Target, a PF14213 domain protein from Leptospira: MNNSVKITFENNFLSSRENGRLKRQEVEKLLNLGNSIEFDISNIRFIAGSYADELFGVLFIKLGGEFRNRISFKVQKKEESASVISTISEALDIRLNINSTNKNPVLSNFP

Starting binder, a nanobody (VHH): EVQLVESGGGLVQAGGSLRLSCVASGITIAGNWLAWYRQPPGNERDWVATIRVALLIYADSVKGRFTVSRDNAKNTLYLQMNSLEPEDTATYYCWDELHGIWGQGTLVTVSS

Predicted complex (target, then binder):
Amino acid sequence: MNNSVKITFENNFLSSRENGRLKRQEVEKLLNLGNSIEFDISNIRFIAGSYADELFGVLFIKLGGEFRNRISFKVQKKEESASVISTISEALDIRLNINSTNKNPVLSNFP
Amino acid sequence: EVQLVESGGGLVQAGGSLRLSCVASGITIAGNWLAWYRQPPGNERDWVATIRVALLIYADSVKGRFTVSRDNAKNTLYLQMNSLEPEDTATYYCWDELHGIWGQGTLVTVSS
């Protein structure tokens, strides 16, 4: 088992695509060292879809099938994180549909 | 018509491992929200883990010891339980969130 690195979020409100991209770059450095990542999302009160897409959606595309092997999420209580979980799930679903319906997975030209 | 059937429970000593299975019929698990719950004797059902496509989410109490996986060809969801403790004693249930369907459960007893 590779080392598992726990990532927490300083800010309870996660917004903007640029901030999601910056966080993703931090995560990618850890993945490139061979780590697995556990995202502790217990403290997040709000996450914008654009942040979730840039952080988790883009990671999903880059990791492909390895995403489930290297990325997991942790919450304190499922009900308290339900909205955040839903937003993250939607970001991943969008990227999954892009892969299943378009051989060129480029977000900018979606129908 | 949608059915979930759990299996793999039994008696195991503390520190041991078990692998639970949940065989689904009437749905394809690959696209659904599925979860494991457990109900300790005399207590309410507690959420254990959720899987949806690539999303794996664990309760704090089991993270690091339990792993959810699936086999799409067998339409089966798994729960690998390691480093079992007496507090893990419970009936374990598979849950299909979309259809509101529970399995009948499989009993896990962890002795000290």

The site on the target combined a hydrophobic surface (Phe60, Phe73, Val75, Ile85, Ile88, Leu92 and Leu96) with polar and charged residues, including Arg68, Lys74, Lys78, Ser86, Ser89 and Asp93. The starting nanobody approached it mainly through CDR2, with further contacts from CDR1, CDR3 and the framework. Residues are numbered sequentially along each chain, without an antibody numbering scheme. All structures and outcomes here were computed, and none was measured. Each variant was built on and compared with the template, the best design up to that point.

In our computational screen, L55K/I57R/Y58M was predicted to weaken binding greatly, and no reliable complex emerged. In the template's CDR2, Leu55 lay against target Phe73, Ser89 and Leu92, Ile57 against Phe73, Val75 and Ile85, and Tyr58 formed backbone hydrogen bonds with Phe73 and Val75. Placing positive charges on this largely nonpolar surface was probably costly, although the changes were not separated.

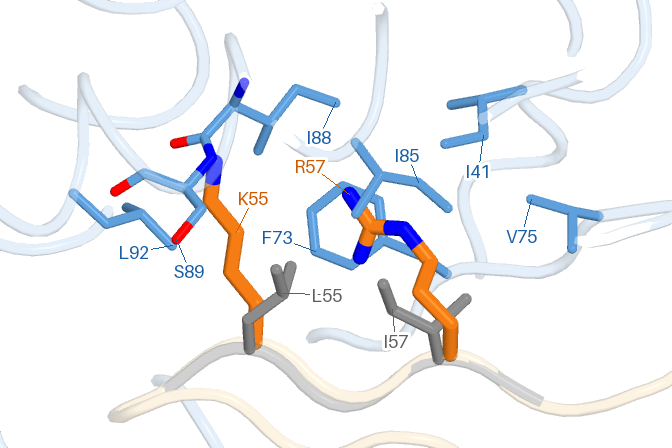
I57R and L55K overlaid on the template's pose near target Phe73, Val75, Ile85 and Leu92, with old side chains gray, new ones orange and target residues blue. Only one of the repeated predictions is pictured each time, with dashes for its possible hydrogen bonds; the text follows the consensus of the predictions, so the two can differ.

Judged against the template, R52H conferred much poorer predicted binding, with no dependable pose. Arg52 in CDR2 had formed a salt bridge with target Asp93. Histidine is shorter and mostly uncharged, so it may have removed an interaction on which this particular template relied.

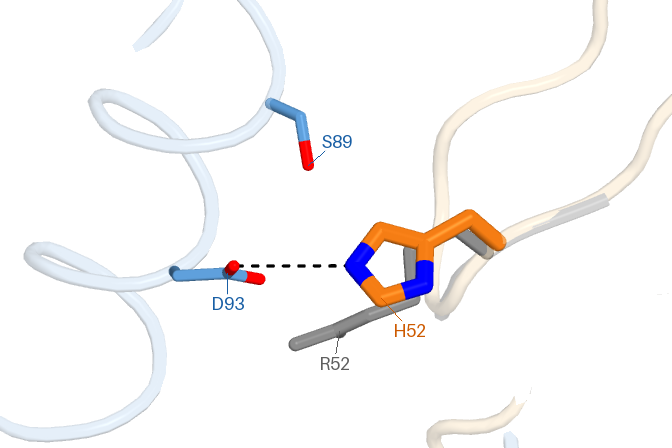
R52H beside target Ser89 and Asp93.

For the I51Y variant, the predicted affinity declined sharply, and the binder could not be placed with confidence. Ile51 in CDR2 had no persistent contact with the target, so the contacts did not explain the loss.

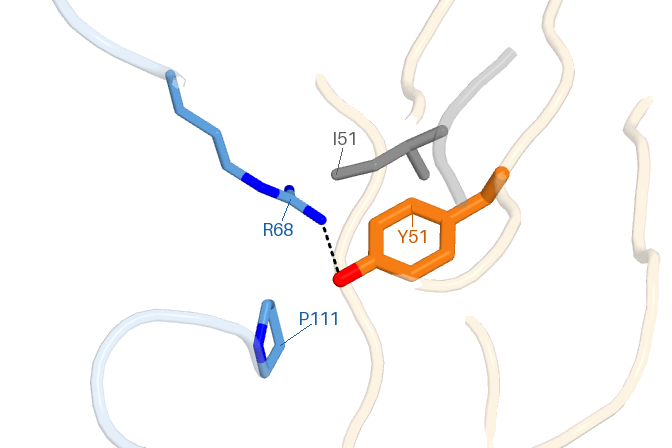
I51Y with target Arg68 and Pro111.

R52D/L55M/A59I was predicted to weaken binding, and its pose was uncertain. Within CDR2, it put a negative charge where Arg52 had paired with target Asp93, exchanged Leu55 for a more flexible side chain, and enlarged Ala59, which had only grazed target Val75. Charge repulsion was a plausible but unisolated cause.

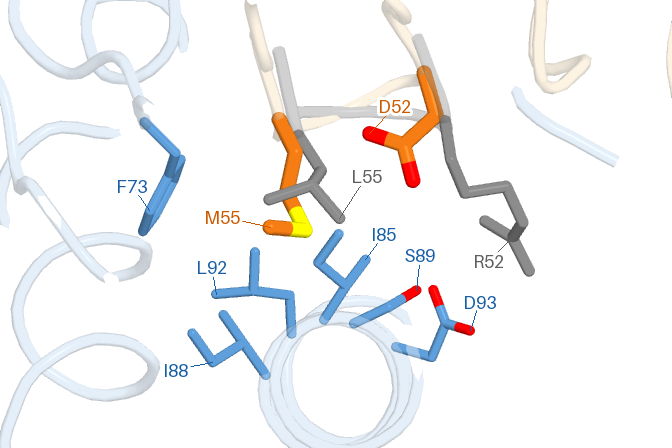
L55M and R52D near target Phe73, Ile85, Leu92 and Asp93.

Relative to the template, V53G conferred greatly diminished binding in the model and left no well-defined complex. Val53 in CDR2 had rested on target Leu96. Glycine removes that side chain and loosens the backbone, either of which could have mattered in this version of the loop.

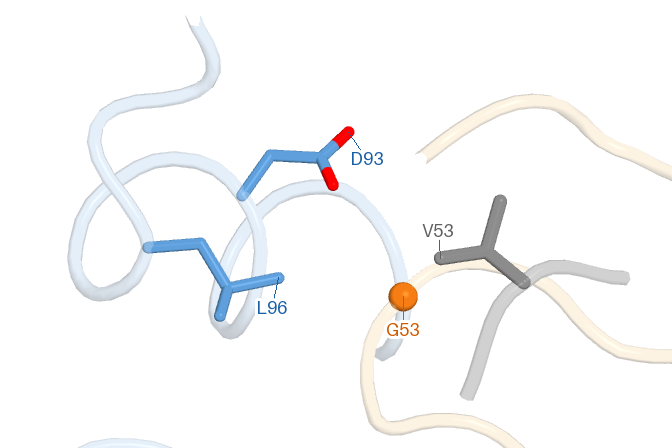
V53G beside target Asp93 and Leu96.

For the L55G variant, the computed affinity fell steeply, again without a trustworthy pose. This single change removed the binder side chain that lay against target Phe73, Ser89 and Leu92. The result suggested that nonpolar bulk at position 55 anchored the interface.

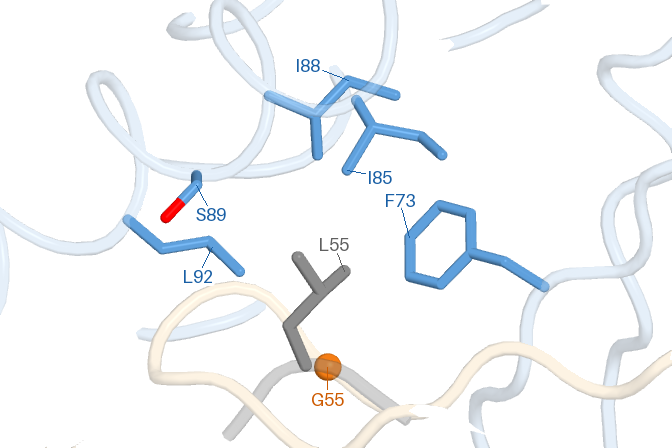
L55G overlaid on the template's pose among target Phe73, Ile85, Ile88, Ser89 and Leu92.

In the screen, W33Q/A54V/L56I was predicted to strengthen binding greatly, and it became the template. In CDR2, Val54 kept alanine's contacts with target Phe60 and Phe67, reached Leu92, Leu96 and Phe110 as well, and made a backbone hydrogen bond to Arg68. Ile56 stayed against target Arg68, but the backbone pairing of binder residues 56 and 58 with the target was lost. In CDR1, Gln33 only brushed target Lys78 and Ile85, whereas tryptophan had packed against Ile85 and Ser89. Fuller coverage of the hydrophobic patch by Val54 was a reasonable explanation, though no variant tested that change alone.

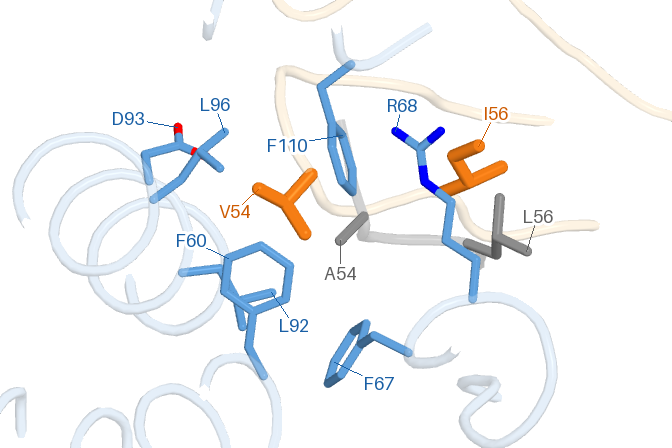
A54V and L56I with target Phe60, Phe67, Arg68, Leu92, Leu96 and Phe110.

Judged against this new template, R52S conferred essentially no change in predicted binding and was not kept. Binder Arg52 had lain against target Ser89 while pairing with Asp93, and serine offered a hydrogen bond to Ser89 instead. The salt bridge therefore appeared dispensable in this background.

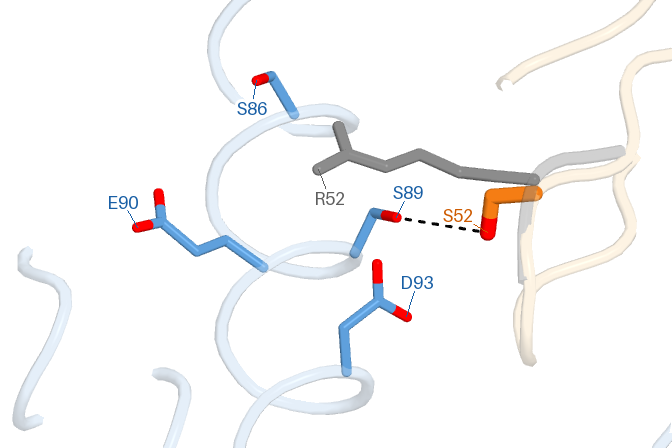
R52S near target Ser86, Ser89, Glu90 and Asp93.

For the T50V variant, the modelled affinity held steady, and the template was retained. Threonine and valine have similar shapes, and both lay against target Lys78 from this CDR2 position. The threonine hydroxyl apparently contributed little.

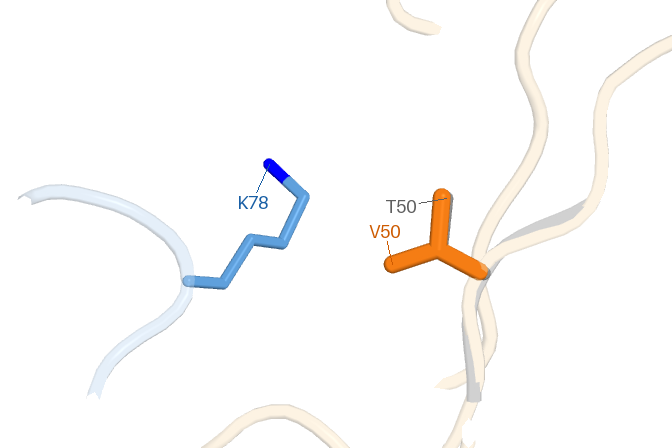
T50V beside target Lys78.

R52K/V54L/Y58V was predicted to weaken binding severely and yielded no credible complex. In the binder, Arg52 had paired with target Asp93, Val54 had sat among Phe60, Phe67, Leu92, Leu96 and Phe110, and Tyr58 had made only slight contact with Phe73. Because position 52 had tolerated serine, crowding by the larger Leu54 was one candidate cause, but the other changes could not be excluded.

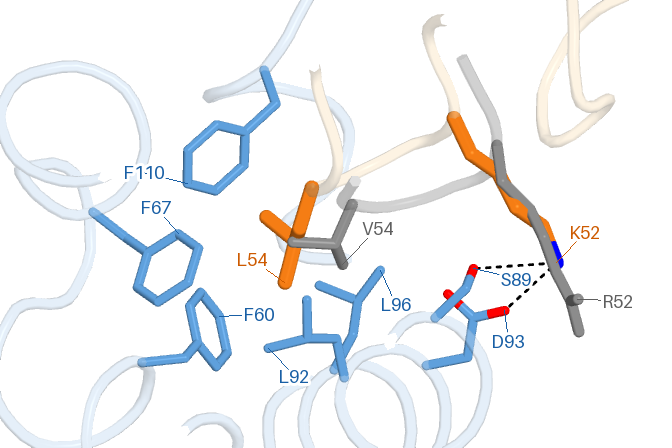
V54L and R52K near target Phe60, Phe67, Leu92, Asp93 and Leu96.

Compared with the template, V53G conferred improved predicted binding and was carried forward. Glycine gave up valine's contact with target Asp93 but kept the backbone hydrogen bond to Arg68. Binder Arg52 lost its salt bridge with Asp93 and hydrogen-bonded to target Ser86 and, through the backbone, to Ser89. The same change had been very unfavorable in the starting design. With binder Val54 now covering target Leu96, the side chain at 53 may have become expendable, allowing the loop to settle differently.

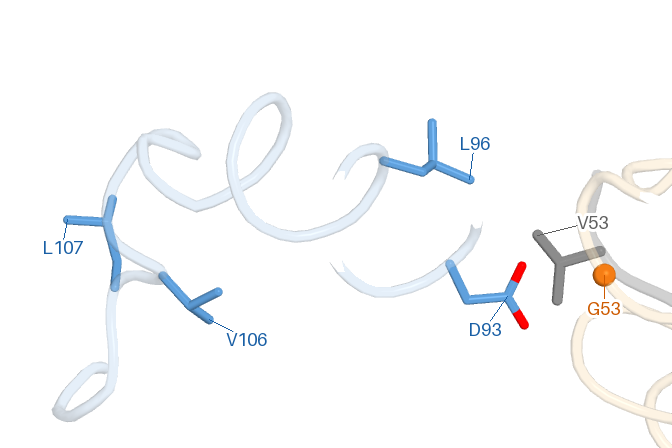
V53G with target Asp93, Leu96, Val106 and Leu107.

For the I51Y variant, the predicted affinity this time stayed about level, and the change was not adopted. Binder Ile51 had scarcely reached target Arg68, whereas tyrosine lay against Pro111. Meanwhile, binder Ile57 lost contact with target Val75, possibly offsetting any gain. The contacts did not show why tyrosine was now tolerated.

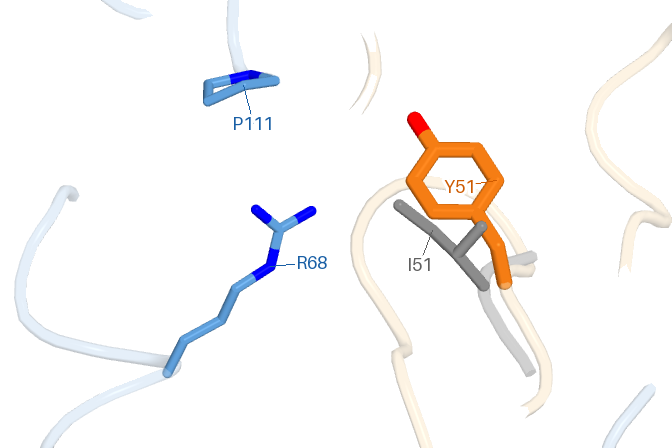
I51Y beside target Arg68 and Pro111.

In our screen, T50I/I51Y/R52H was predicted to leave binding roughly unchanged, so the template stood. Binder Ile50 met target Lys78 more fully than threonine had, while Tyr51 only skimmed Arg68 and Pro111. His52 lay against target Ile85 and Ser89 without arginine's hydrogen bonds. Histidine may have been acceptable here because the template no longer used the Asp93 salt bridge.

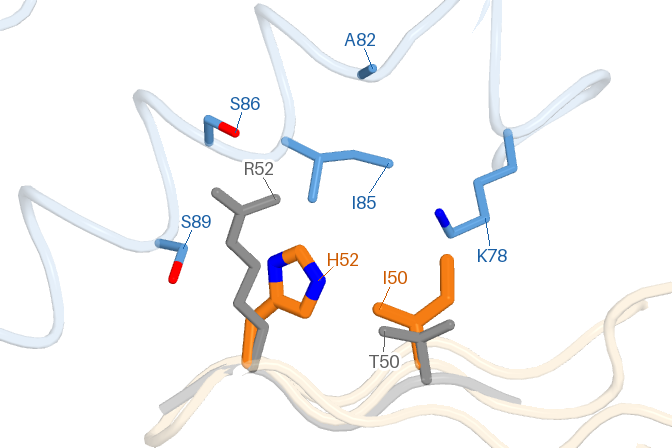
R52H and T50I with target Lys78, Ala82, Ile85, Ser86 and Ser89.

Judged against the template, T50I/R52H/G100K conferred better computed binding and replaced it. Binder Ile50 packed against both Lys78 and Ile85 of the target, and His52 sat against Ser86 and Ser89, keeping the backbone hydrogen bond to Ser89. Binder Gln33 gained hydrogen bonds to target Lys78 and the Ala82 backbone, although Val54 lost contact with Leu96. Position 100 in CDR3 had no lasting target contact as either glycine or lysine. Closer packing around the target helix may have helped, but the preceding variant shared T50I/R52H without a gain, so no single change could be credited.

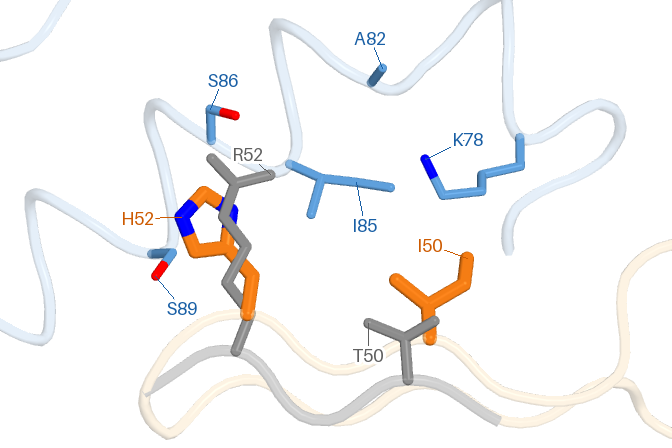
R52H and T50I near target Lys78, Ala82, Ile85, Ser86 and Ser89.

For the Q33F/I50T/L55V variant, the predicted affinity dropped sharply, and no reliable binding mode was found. Phenylalanine could not reproduce the hydrogen bonds from binder Gln33 to target Lys78, Ser86 and Ala82. The other changes shortened binder Ile50, which had contacted target Lys78 and Ile85, and binder Leu55, which had contacted Phe73, Ile85, Ile88, Ser89 and Leu92. Both polar and nonpolar losses probably contributed.

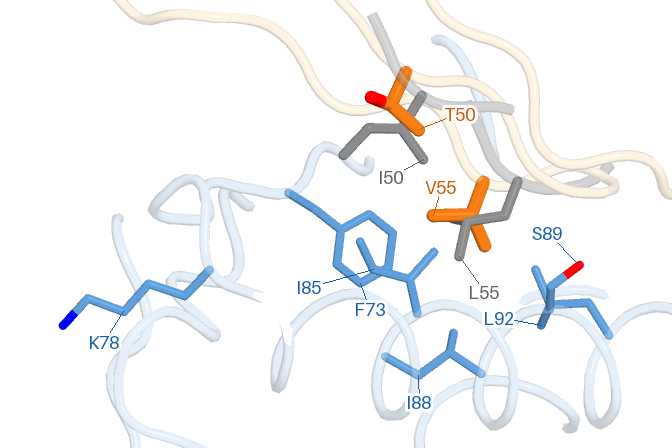
L55V and I50T with target Phe73, Lys78, Ile85, Ile88 and Leu92.

I50L/G53A/I57P was predicted to weaken binding substantially, leaving the pose unresolved. It reshaped the binder side chain facing target Lys78 and Ile85, added a methyl group near Ser89 and Asp93, and replaced Ile57, which had lain on Phe73, Val75 and Ile85. Proline may have distorted CDR2 as well as reducing that packing, though its effect was not isolated.

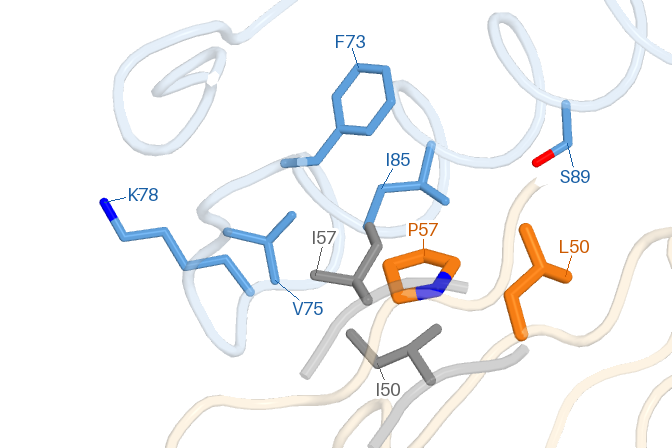
I57P and I50L near target Phe73, Val75, Lys78, Ile85 and Ser89.

Against the template, H52W/L55N/E97Y conferred far weaker modelled binding, with no convincing complex. Tryptophan added bulk where binder His52 had met target Ser86 and Ser89, and asparagine put a polar group in the hydrophobic site of binder Leu55. In CDR3, tyrosine removed the charge with which Glu97 had formed a salt bridge to target Lys78. Any of these could have accounted for the decline.

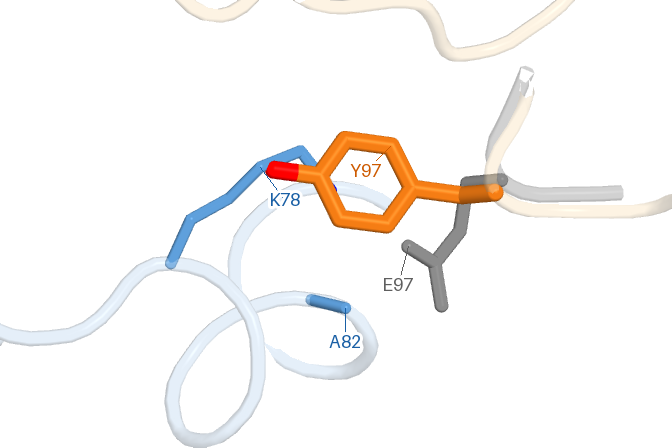
E97Y overlaid on the template's pose beside target Lys78 and Ala82.

The best design overall carried W33Q/T50I/R52H/V53G/A54V/L56I/G100K. It was predicted to bind far better than the starting nanobody, and its interface was modelled with confidence.

Final binder: EVQLVESGGGLVQAGGSLRLSCVASGITIAGNQLAWYRQPPGNERDWVAIIHGVLIIYADSVKGRFTVSRDNAKNTLYLQMNSLEPEDTATYYCWDELHKIWGQGTLVTVSS

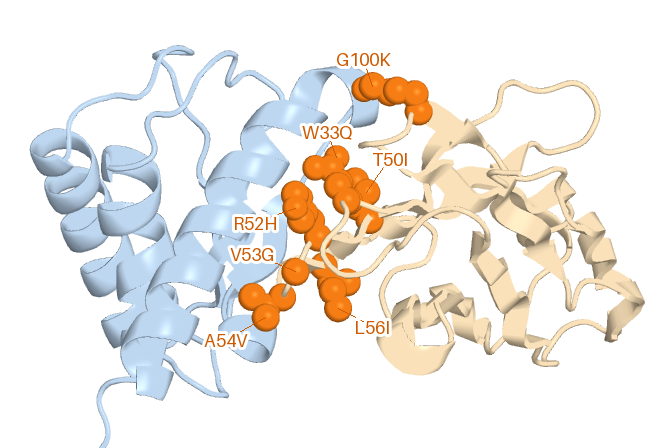
The final complex, with the target pale blue, the binder pale orange and side chains that differ from the start shown as orange spheres.

The predictions favored aliphatic CDR2 side chains on the target's hydrophobic surface. Binder Leu55, set among target Phe73, Ile85, Ile88, Ser89 and Leu92, had the most direct support, since every variant that replaced it fared worse. It was flanked by Val54 against target Phe60 and Leu92, and by Ile57 against Phe73, Val75 and Ile85, while Ile50 covered Lys78 and Ile85.

Around this core, the models favored complementary polar groups: binder Gln33 hydrogen-bonding to target Lys78, Ser86 and the Ala82 backbone, and an acidic residue at 97 pairing with Lys78. The nanobody's framework added Tyr37 and Trp47 against target Lys78, and salt bridges from Asp60 to target Lys74 and from Lys63 to target Glu38, although these positions were never varied. Binder positions 51 to 53 depended on context, with glycine favored at 53 and histidine tolerated at 52 only after other changes had been made.

The predictions argued most clearly against removing the side chain at binder position 55. From combined changes only, they also disfavored polar or charged residues at 55, arginine or proline at 57, leucine at 54, aspartate or tryptophan at 52, and loss of the polar groups at 33 and 97.